# A Nanobody Against a Phage Protein

Target, a phage protein: MTSAIKISEKDKVFQIATEAGWVERTGMQVTIDEIGFAIYPERTLTQVFLHVNEISSGASLLNYPINLIDFLDVTTRNTAIEFYKDKVIPLIQKKIEANGLDKFRKEVEKAKSYMLEKYGERPKIKDFEEELK

Starting nanobody, numbered sequentially along the chain: QVQLQESGGGSVQPGGSLTLSCAASGYTNSSGSVGWFRQAPGKENEGVAAIGTYFYAQTYADSVKGRFTISRDNAKDTVYLRMNSLKPEDTAIYYCASKFNSSRRKKSFKYWGQGTQVTVSS

In silico complex, binder last:
Amino acid sequence: MTSAIKISEKDKVFQIATEAGWVERTGMQVTIDEIGFAIYPERTLTQVFLHVNEISSGASLLNYPINLIDFLDVTTRNTAIEFYKDKVIPLIQKKIEANGLDKFRKEVEKAKSYMLEKYGERPKIKDFEEELK
Amino acid sequence: QVQLQESGGGSVQPGGSLTLSCAASGYTNSSGSVGWFRQAPGKENEGVAAIGTYFYAQTYADSVKGRFTISRDNAKDTVYLRMNSLKPEDTAIYYCASKFNSSRRKKSFKYWGQGTQVTVSS
Repeated sequence: MTSAIKISEKDKVFQIATEAGWVERTGMQVTIDEIGFAIYPERTLTQVFLHVNEISSGASLLNYPINLIDFLDVTTRNTAIEFYKDKVIPLIQKKIEANGLDKFRKEVEKAKSYMLEKYGERPKIKDFEEELK
Repeated sequence: QVQLQESGGGSVQPGGSLTLSCAASGYTNSSGSVGWFRQAPGKENEGVAAIGTYFYAQTYADSVKGRFTISRDNAKDTVYLRMNSLKPEDTAIYYCASKFNSSRRKKSFKYWGQGTQVTVSS
């Protein structure tokens, strides 16, 4: 089943809910069925994970450990988009489809309420500003 | 166009160290992703370590994590693989590769080096 998928023109600075509260992460916004998701890398000394969070609640949805070949496949934003469309977005769609869009939206609203009560209002999400490099 | 030349291979005893170099020459201005691969006798080619620019990170095969370190010197167009605590199972021909062809139907590296032998034995 194909849904409407929109990928942001620019990276964004998202707010992720953690035990320490709201934390900033930079990544790509992908909108599926009008639900926003952040895809962003997290690094250890020896590997990269792609994390997916639902944007409105800041809650984690899934982690994608990137293998060496896939890591090498992604060298630009355009190749990242192709990789996400091929390997990550289908997994997000499976999560939505597992219990259906309506139930998924209800779970998002529950997560938003929980995060608001526990950590306060989520700070504003902003476009990633390209600084001099 | 681009030519890759590995160097630094040789024979060492278990526990020893070697540093491999991958020098790029020819028509290249890319600080793009470079991968190290190895092929041991009777085994398939395996990825060992990679360094990329989009994620600004390095990644390693589980078998070498904590022992191998990949790094880059952009001024010399050279990528290094420092190998510590070498084991007999690290014995292989080591290759570097660059400019990954990212067609979804055809994923391969455009440029490969000729390989350098690493032998770990007592």

All structures and binding outcomes here are predictions from modeled complexes, not measurements.

## 1. T59→R and F100→D

The T59→R, F100→D mutant's affinity is estimated to be far below that of the starting sequence. The binder's T59, in CDR2, hydrogen-bonds to the backbone of target T46 and rests against L68 and F71, while F100, in CDR3, makes no lasting contact. The mutant cannot be placed reliably on the target. A long, charged arginine may fit poorly beside those hydrophobic residues, but either substitution could be responsible.

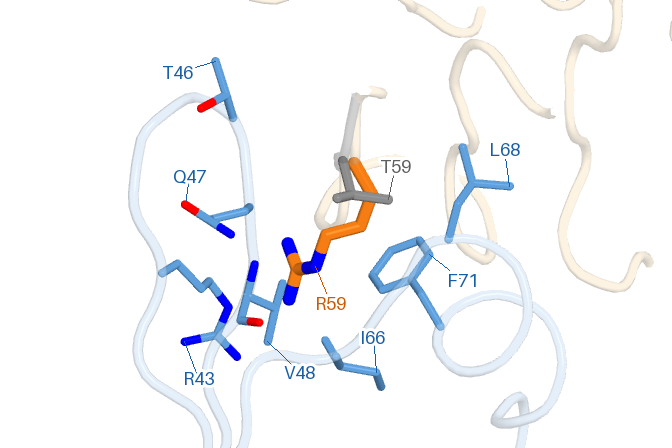
T59→R, overlaid on the earlier pose near target T46, L68 and F71, with the old side chain gray, the new one orange and target residues blue. Only one of the repeated predictions is pictured each time, with dashes for its possible hydrogen bonds; a bond that most other predictions lack is treated as absent in the text.

## 2. A57→V

For A57→V, the predicted consequence is a large loss in binding. The binder's A57, in CDR2, lies against target R43 and F71, and with valine no dependable binding geometry emerges. The site probably has little room for a branched side chain.

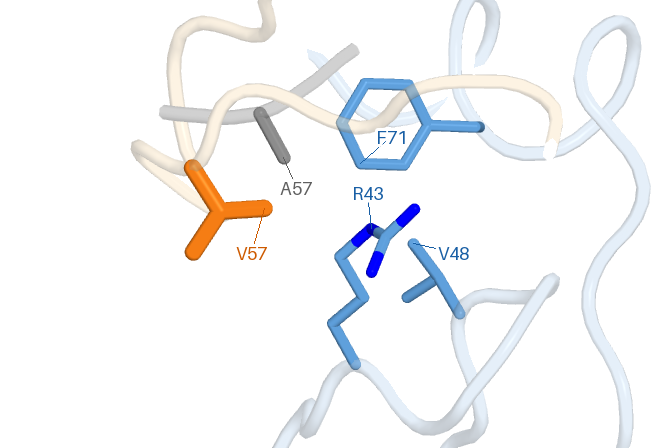
A57→V beside target R43, V48 and F71.

## 3. G52→N

According to the prediction, G52→N makes the binder better at holding the target. The CDR2 glycine only grazes target F71. Asparagine packs against that residue and hydrogen-bonds to the target backbone at F71 and V74, so its amide probably satisfies polar groups that glycine cannot reach. The binder's S33 also gains a hydrogen bond to the backbone of target L72, and its F55 reaches target V48. This mutant becomes the parent sequence, on which subsequent substitutions are made.

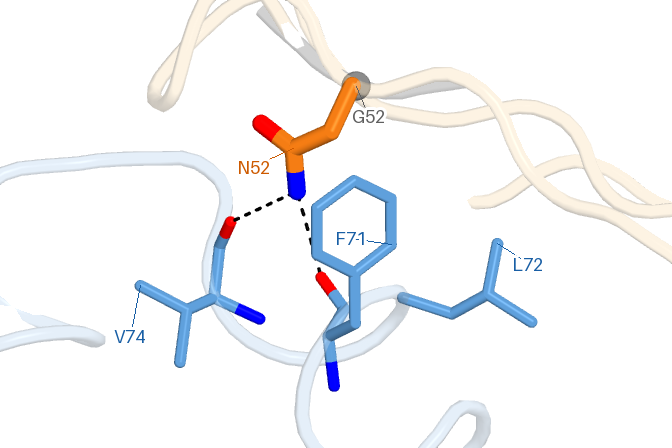
G52→N beside target F71, L72 and V74.

## 4. F100→P and S103→D

Modeled engagement of the target intensifies with F100→P and S103→D. Neither original CDR3 residue makes a steady contact; the proline merely brushes target T75, and the aspartate stays clear. The gains come from their neighbors: binder N101 meets target T76, R104 forms a salt bridge with target E82, and K107 packs against target I69. Proline restricts the backbone and may help position the loop, although this mutant cannot separate the two substitutions. Both enter the parent sequence.

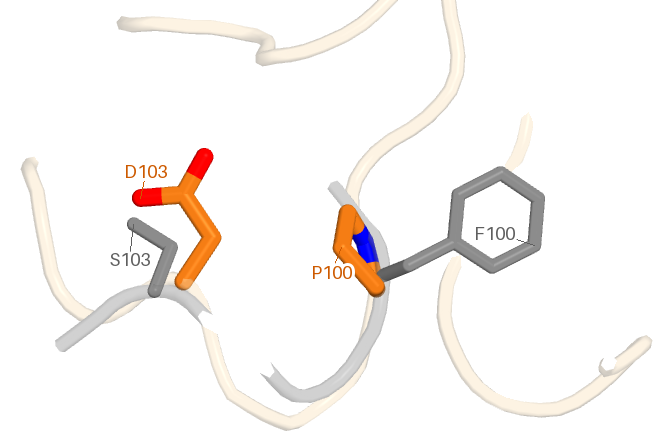
F100→P and S103→D, with no target residue near enough to be drawn.

## 5. A57→W and K107→R

The affinity of the A57→W, K107→R mutant is estimated to fall far short of the parent sequence's. In CDR3, arginine preserves the lysine's packing on target I69 and its backbone hydrogen bond to D73. Tryptophan trades alanine's contact with target F71 for P41, E42 and V48, while still touching R43. Crowding at binder position 57 is the likelier explanation, given the valine result, but arginine is not tested alone.

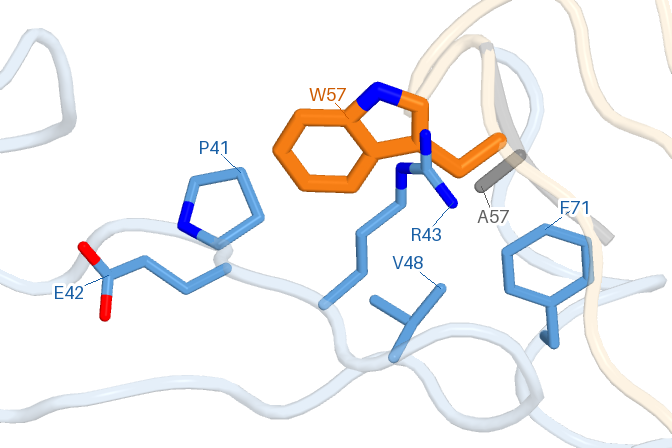
A57→W among target P41, E42, R43, V48 and F71.

## 6. F55→W and T59→S

Together, F55→W and T59→S bring a predicted gain in binding. The binder's F55, in CDR2, occupies a hydrophobic patch formed by target P41, V48, L50, I66, F71 and V74, and its backbone hydrogen-bonds to R43. Tryptophan keeps all of this and adds a hydrogen bond to the backbone of target F71, plausibly through its ring NH.

Serine retains contact with target F71 but gives up threonine's packing on L68 and hydrogen bond to T46. Elsewhere, binder K65 gains a hydrogen bond to target Q47, and binder A50 leaves target L68. The credit cannot be divided, and both substitutions join the parent sequence.

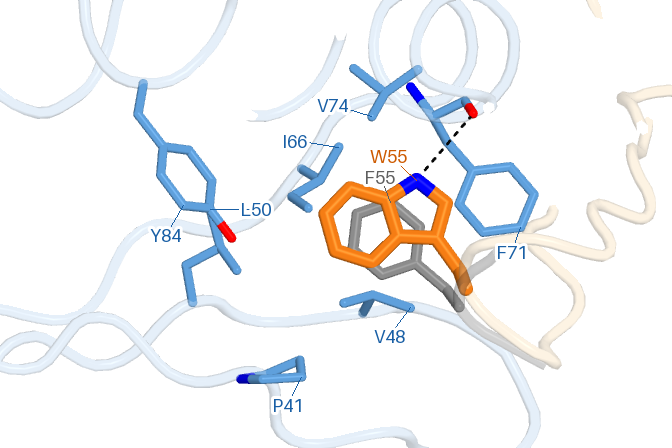
F55→W among target P41, V48, L50, I66, F71 and V74.

## 7. P100→F

The prediction is that P100→F makes the binder worse at holding the target. Proline's light touch on target T75 disappears, binder K107 loses target I69 and D73, and binder W55 loses its hydrogen bond to target F71. A new backbone hydrogen bond between binder Q58 and target Q47 evidently does not compensate. This isolated reversal shows that proline contributes, probably by shaping CDR3. The parent sequence keeps it.

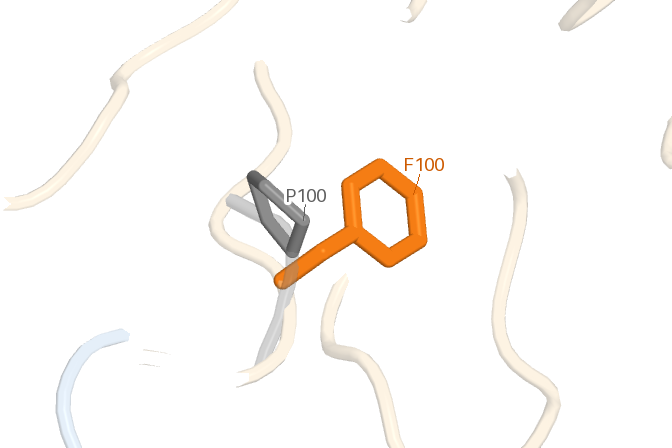
P100→F, with no target residue within drawing range.

## 8. Q58→E and S59→T

Computed engagement wanes sharply with Q58→E and S59→T. Glutamine and glutamate alike only skim the target around T46, Q47 and F71. Threonine recovers the hydrogen bond to target T46 and the packing on L68, but binder W55 loses target V48 and its hydrogen bonds to R43 and F71. The new charge or the added methyl group may shift CDR2 at the tryptophan's expense.

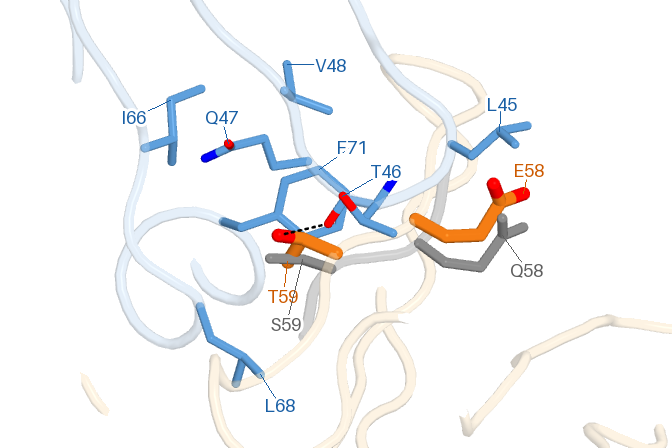
Q58→E and S59→T near target T46, Q47, L68 and F71.

## 9. G32→A and S102→T

The G32→A, S102→T mutant has a lower estimated affinity than the parent sequence. Alanine loses the CDR1 glycine's faint contact with target T75, and neither serine nor threonine at CDR3 position 102 holds the target. Binder A50 even regains target L68. The contacts do not explain the decline.

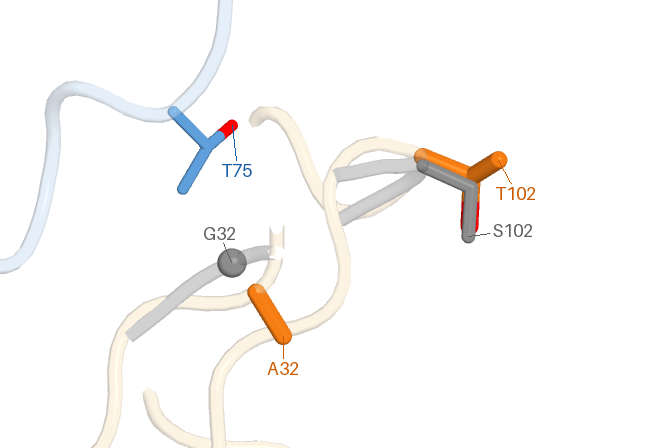
G32→A and S102→T, with target T75.

## 10. S33→I and N101→K

For S33→I with N101→K, the forecast is a large loss in binding. Isoleucine packs on target L72 and T75 but, lacking a hydroxyl, forfeits the CDR1 serine's hydrogen bond to the L72 backbone. Lysine exchanges asparagine's packing on target T76 for a backbone hydrogen bond to T75. Binder W55 picks up target F83 and Y84 while losing V48 and its hydrogen bond to F71, and binder A50 leaves target L72. These changes suggest that the binder settles differently.

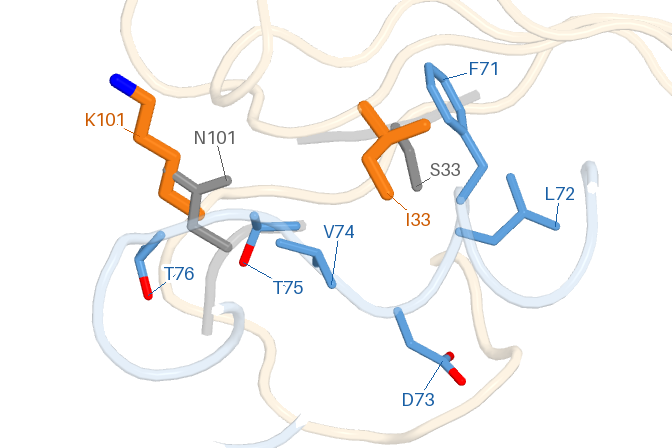
S33→I and N101→K along target F71 to T76.

## 11. A57→L and S108→E

A57→L with S108→E is predicted to leave the binder less able to hold the target. Glutamate loses the CDR3 serine's marginal contact with target D73, perhaps through charge repulsion. Leucine keeps alanine's contact with target F71 and extends to P41 and V48, while binder W55 loses V48 and its hydrogen bond to target R43. Binder S33 also loses its hydrogen bond to target L72. New hydrogen bonds from binder T53 and Y54 apparently fail to offset this.

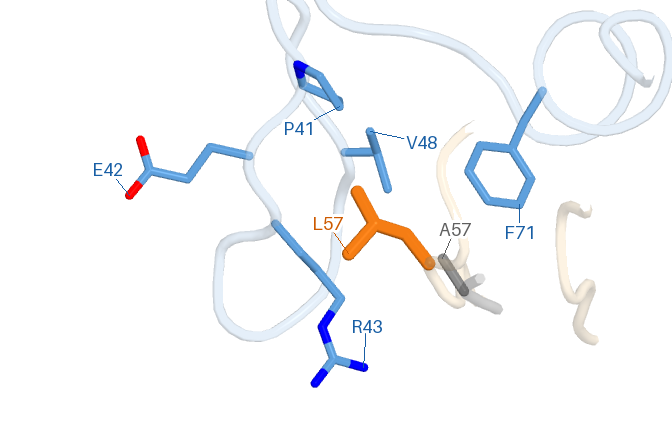
A57→L beside target P41, R43, V48 and F71.

## 12. A57→L

Modeled engagement weakens with A57→L alone. Leucine again reaches beyond target F71 to P41 and V48. Binder W55 loses target V48 and its hydrogen bonds to R43 and F71, contacting Y84 instead. Leucine thus seems to compete with its neighbor for the same surface. Crowding also fits valine and tryptophan at binder position 57, although size alone does not explain why valine, in an earlier parent sequence, fares worse.

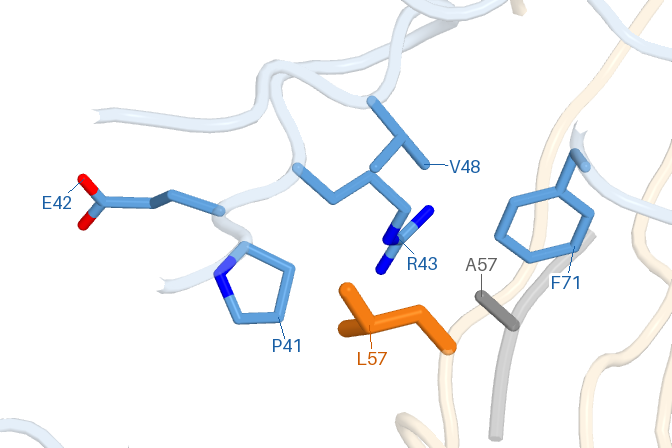
A57→L near target P41, E42, R43, V48 and F71.

## 13. G32→A and S59→T

With G32→A and S59→T, estimated affinity is below that of the parent sequence. Alanine packs on target T75, which glycine only brushes, and threonine adds target L68 to serine's contact with F71. However, binder W55 loses target V48 and its hydrogen bond to F71, and binder R104 loses its salt bridge to target E82. Both mutants that restore threonine disturb W55, hinting that serine suits it better, but each carries another substitution.

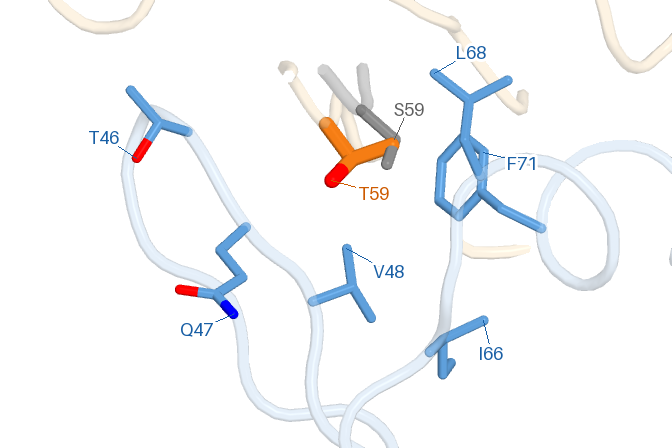
S59→T near target T46, L68 and F71.

## 14. N101→K

N101→K makes no appreciable difference to predicted binding. Lysine keeps the CDR3 asparagine's contact with target T76 and adds T75. This tolerance points to S33→I as the main cause of the loss in mutant 10. The parent sequence retains asparagine.

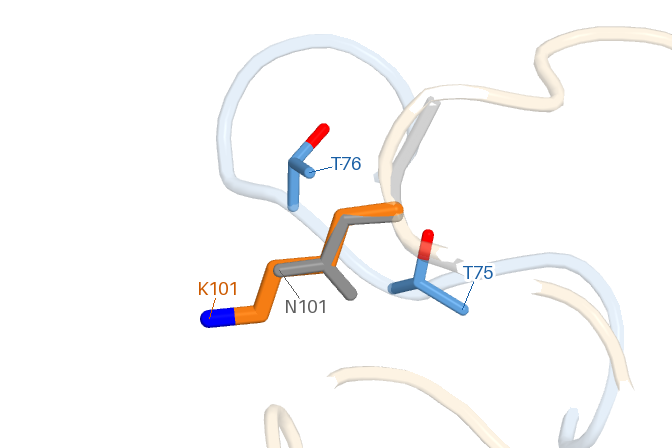
N101→K beside target T75 and T76.

## 15. A57→L and S102→T

According to the prediction, A57→L with S102→T loosens the binder's hold. Position 102 in CDR3 has no steady contact before or after. Leucine once more adds target P41 and V48, and binder W55 loses V48 and its hydrogen bonds to target R43 and F71. The resemblance to mutant 12 suggests that leucine is enough to account for the result.

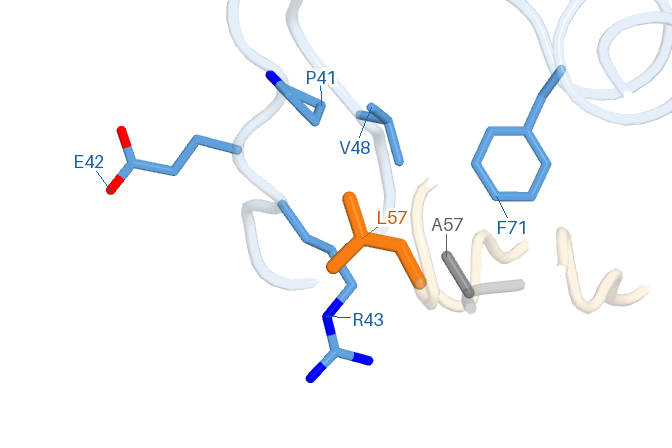
A57→L facing target P41, R43, V48 and F71.

## What the predictions favor

The best design is mutant 6, carrying G52→N, F55→W, T59→S, F100→P and S103→D. It is predicted to bind far better than the starting nanobody, with moderate confidence in the modeled interface.

Its sequence: QVQLQESGGGSVQPGGSLTLSCAASGYTNSSGSVGWFRQAPGKENEGVAAINTYWYAQSYADSVKGRFTISRDNAKDTVYLRMNSLKPEDTAIYYCASKPNSDRRKKSFKYWGQGTQVTVSS

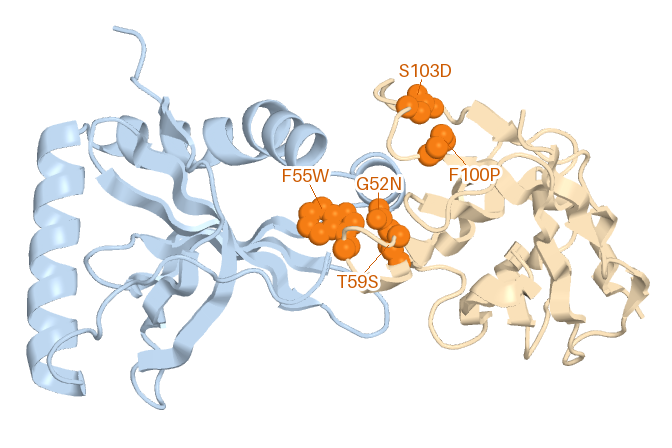
The whole complex, with the target pale blue, the binder pale orange and side chains that differ from the start as orange spheres.

The predictions favor a large aromatic residue at binder position 55, preferably one that can donate a hydrogen bond, in the target patch around V48, L50, I66 and F71. Small polar side chains, binder N52 and S33, suit the target backbone at F71, L72 and V74. Around them, binder F37, A50 and F109 cover target L72, Y54 lies along target V74 to R77, and Y60 pairs its backbone with target T46.

In CDR3, the models favor proline at position 100 and accept asparagine or lysine at 101. Basic binder residues complement acidic target ones, with K99 meeting D73, R104 meeting E82 and K106 meeting D86, although these pairings are not tested individually.

The predictions argue against enlarging binder A57 and, less directly, against a bulky hydrophobic residue at 33 or anything larger than serine at 59. Added contacts are seldom favored when they cost the binder's W55 its packing and hydrogen bonds.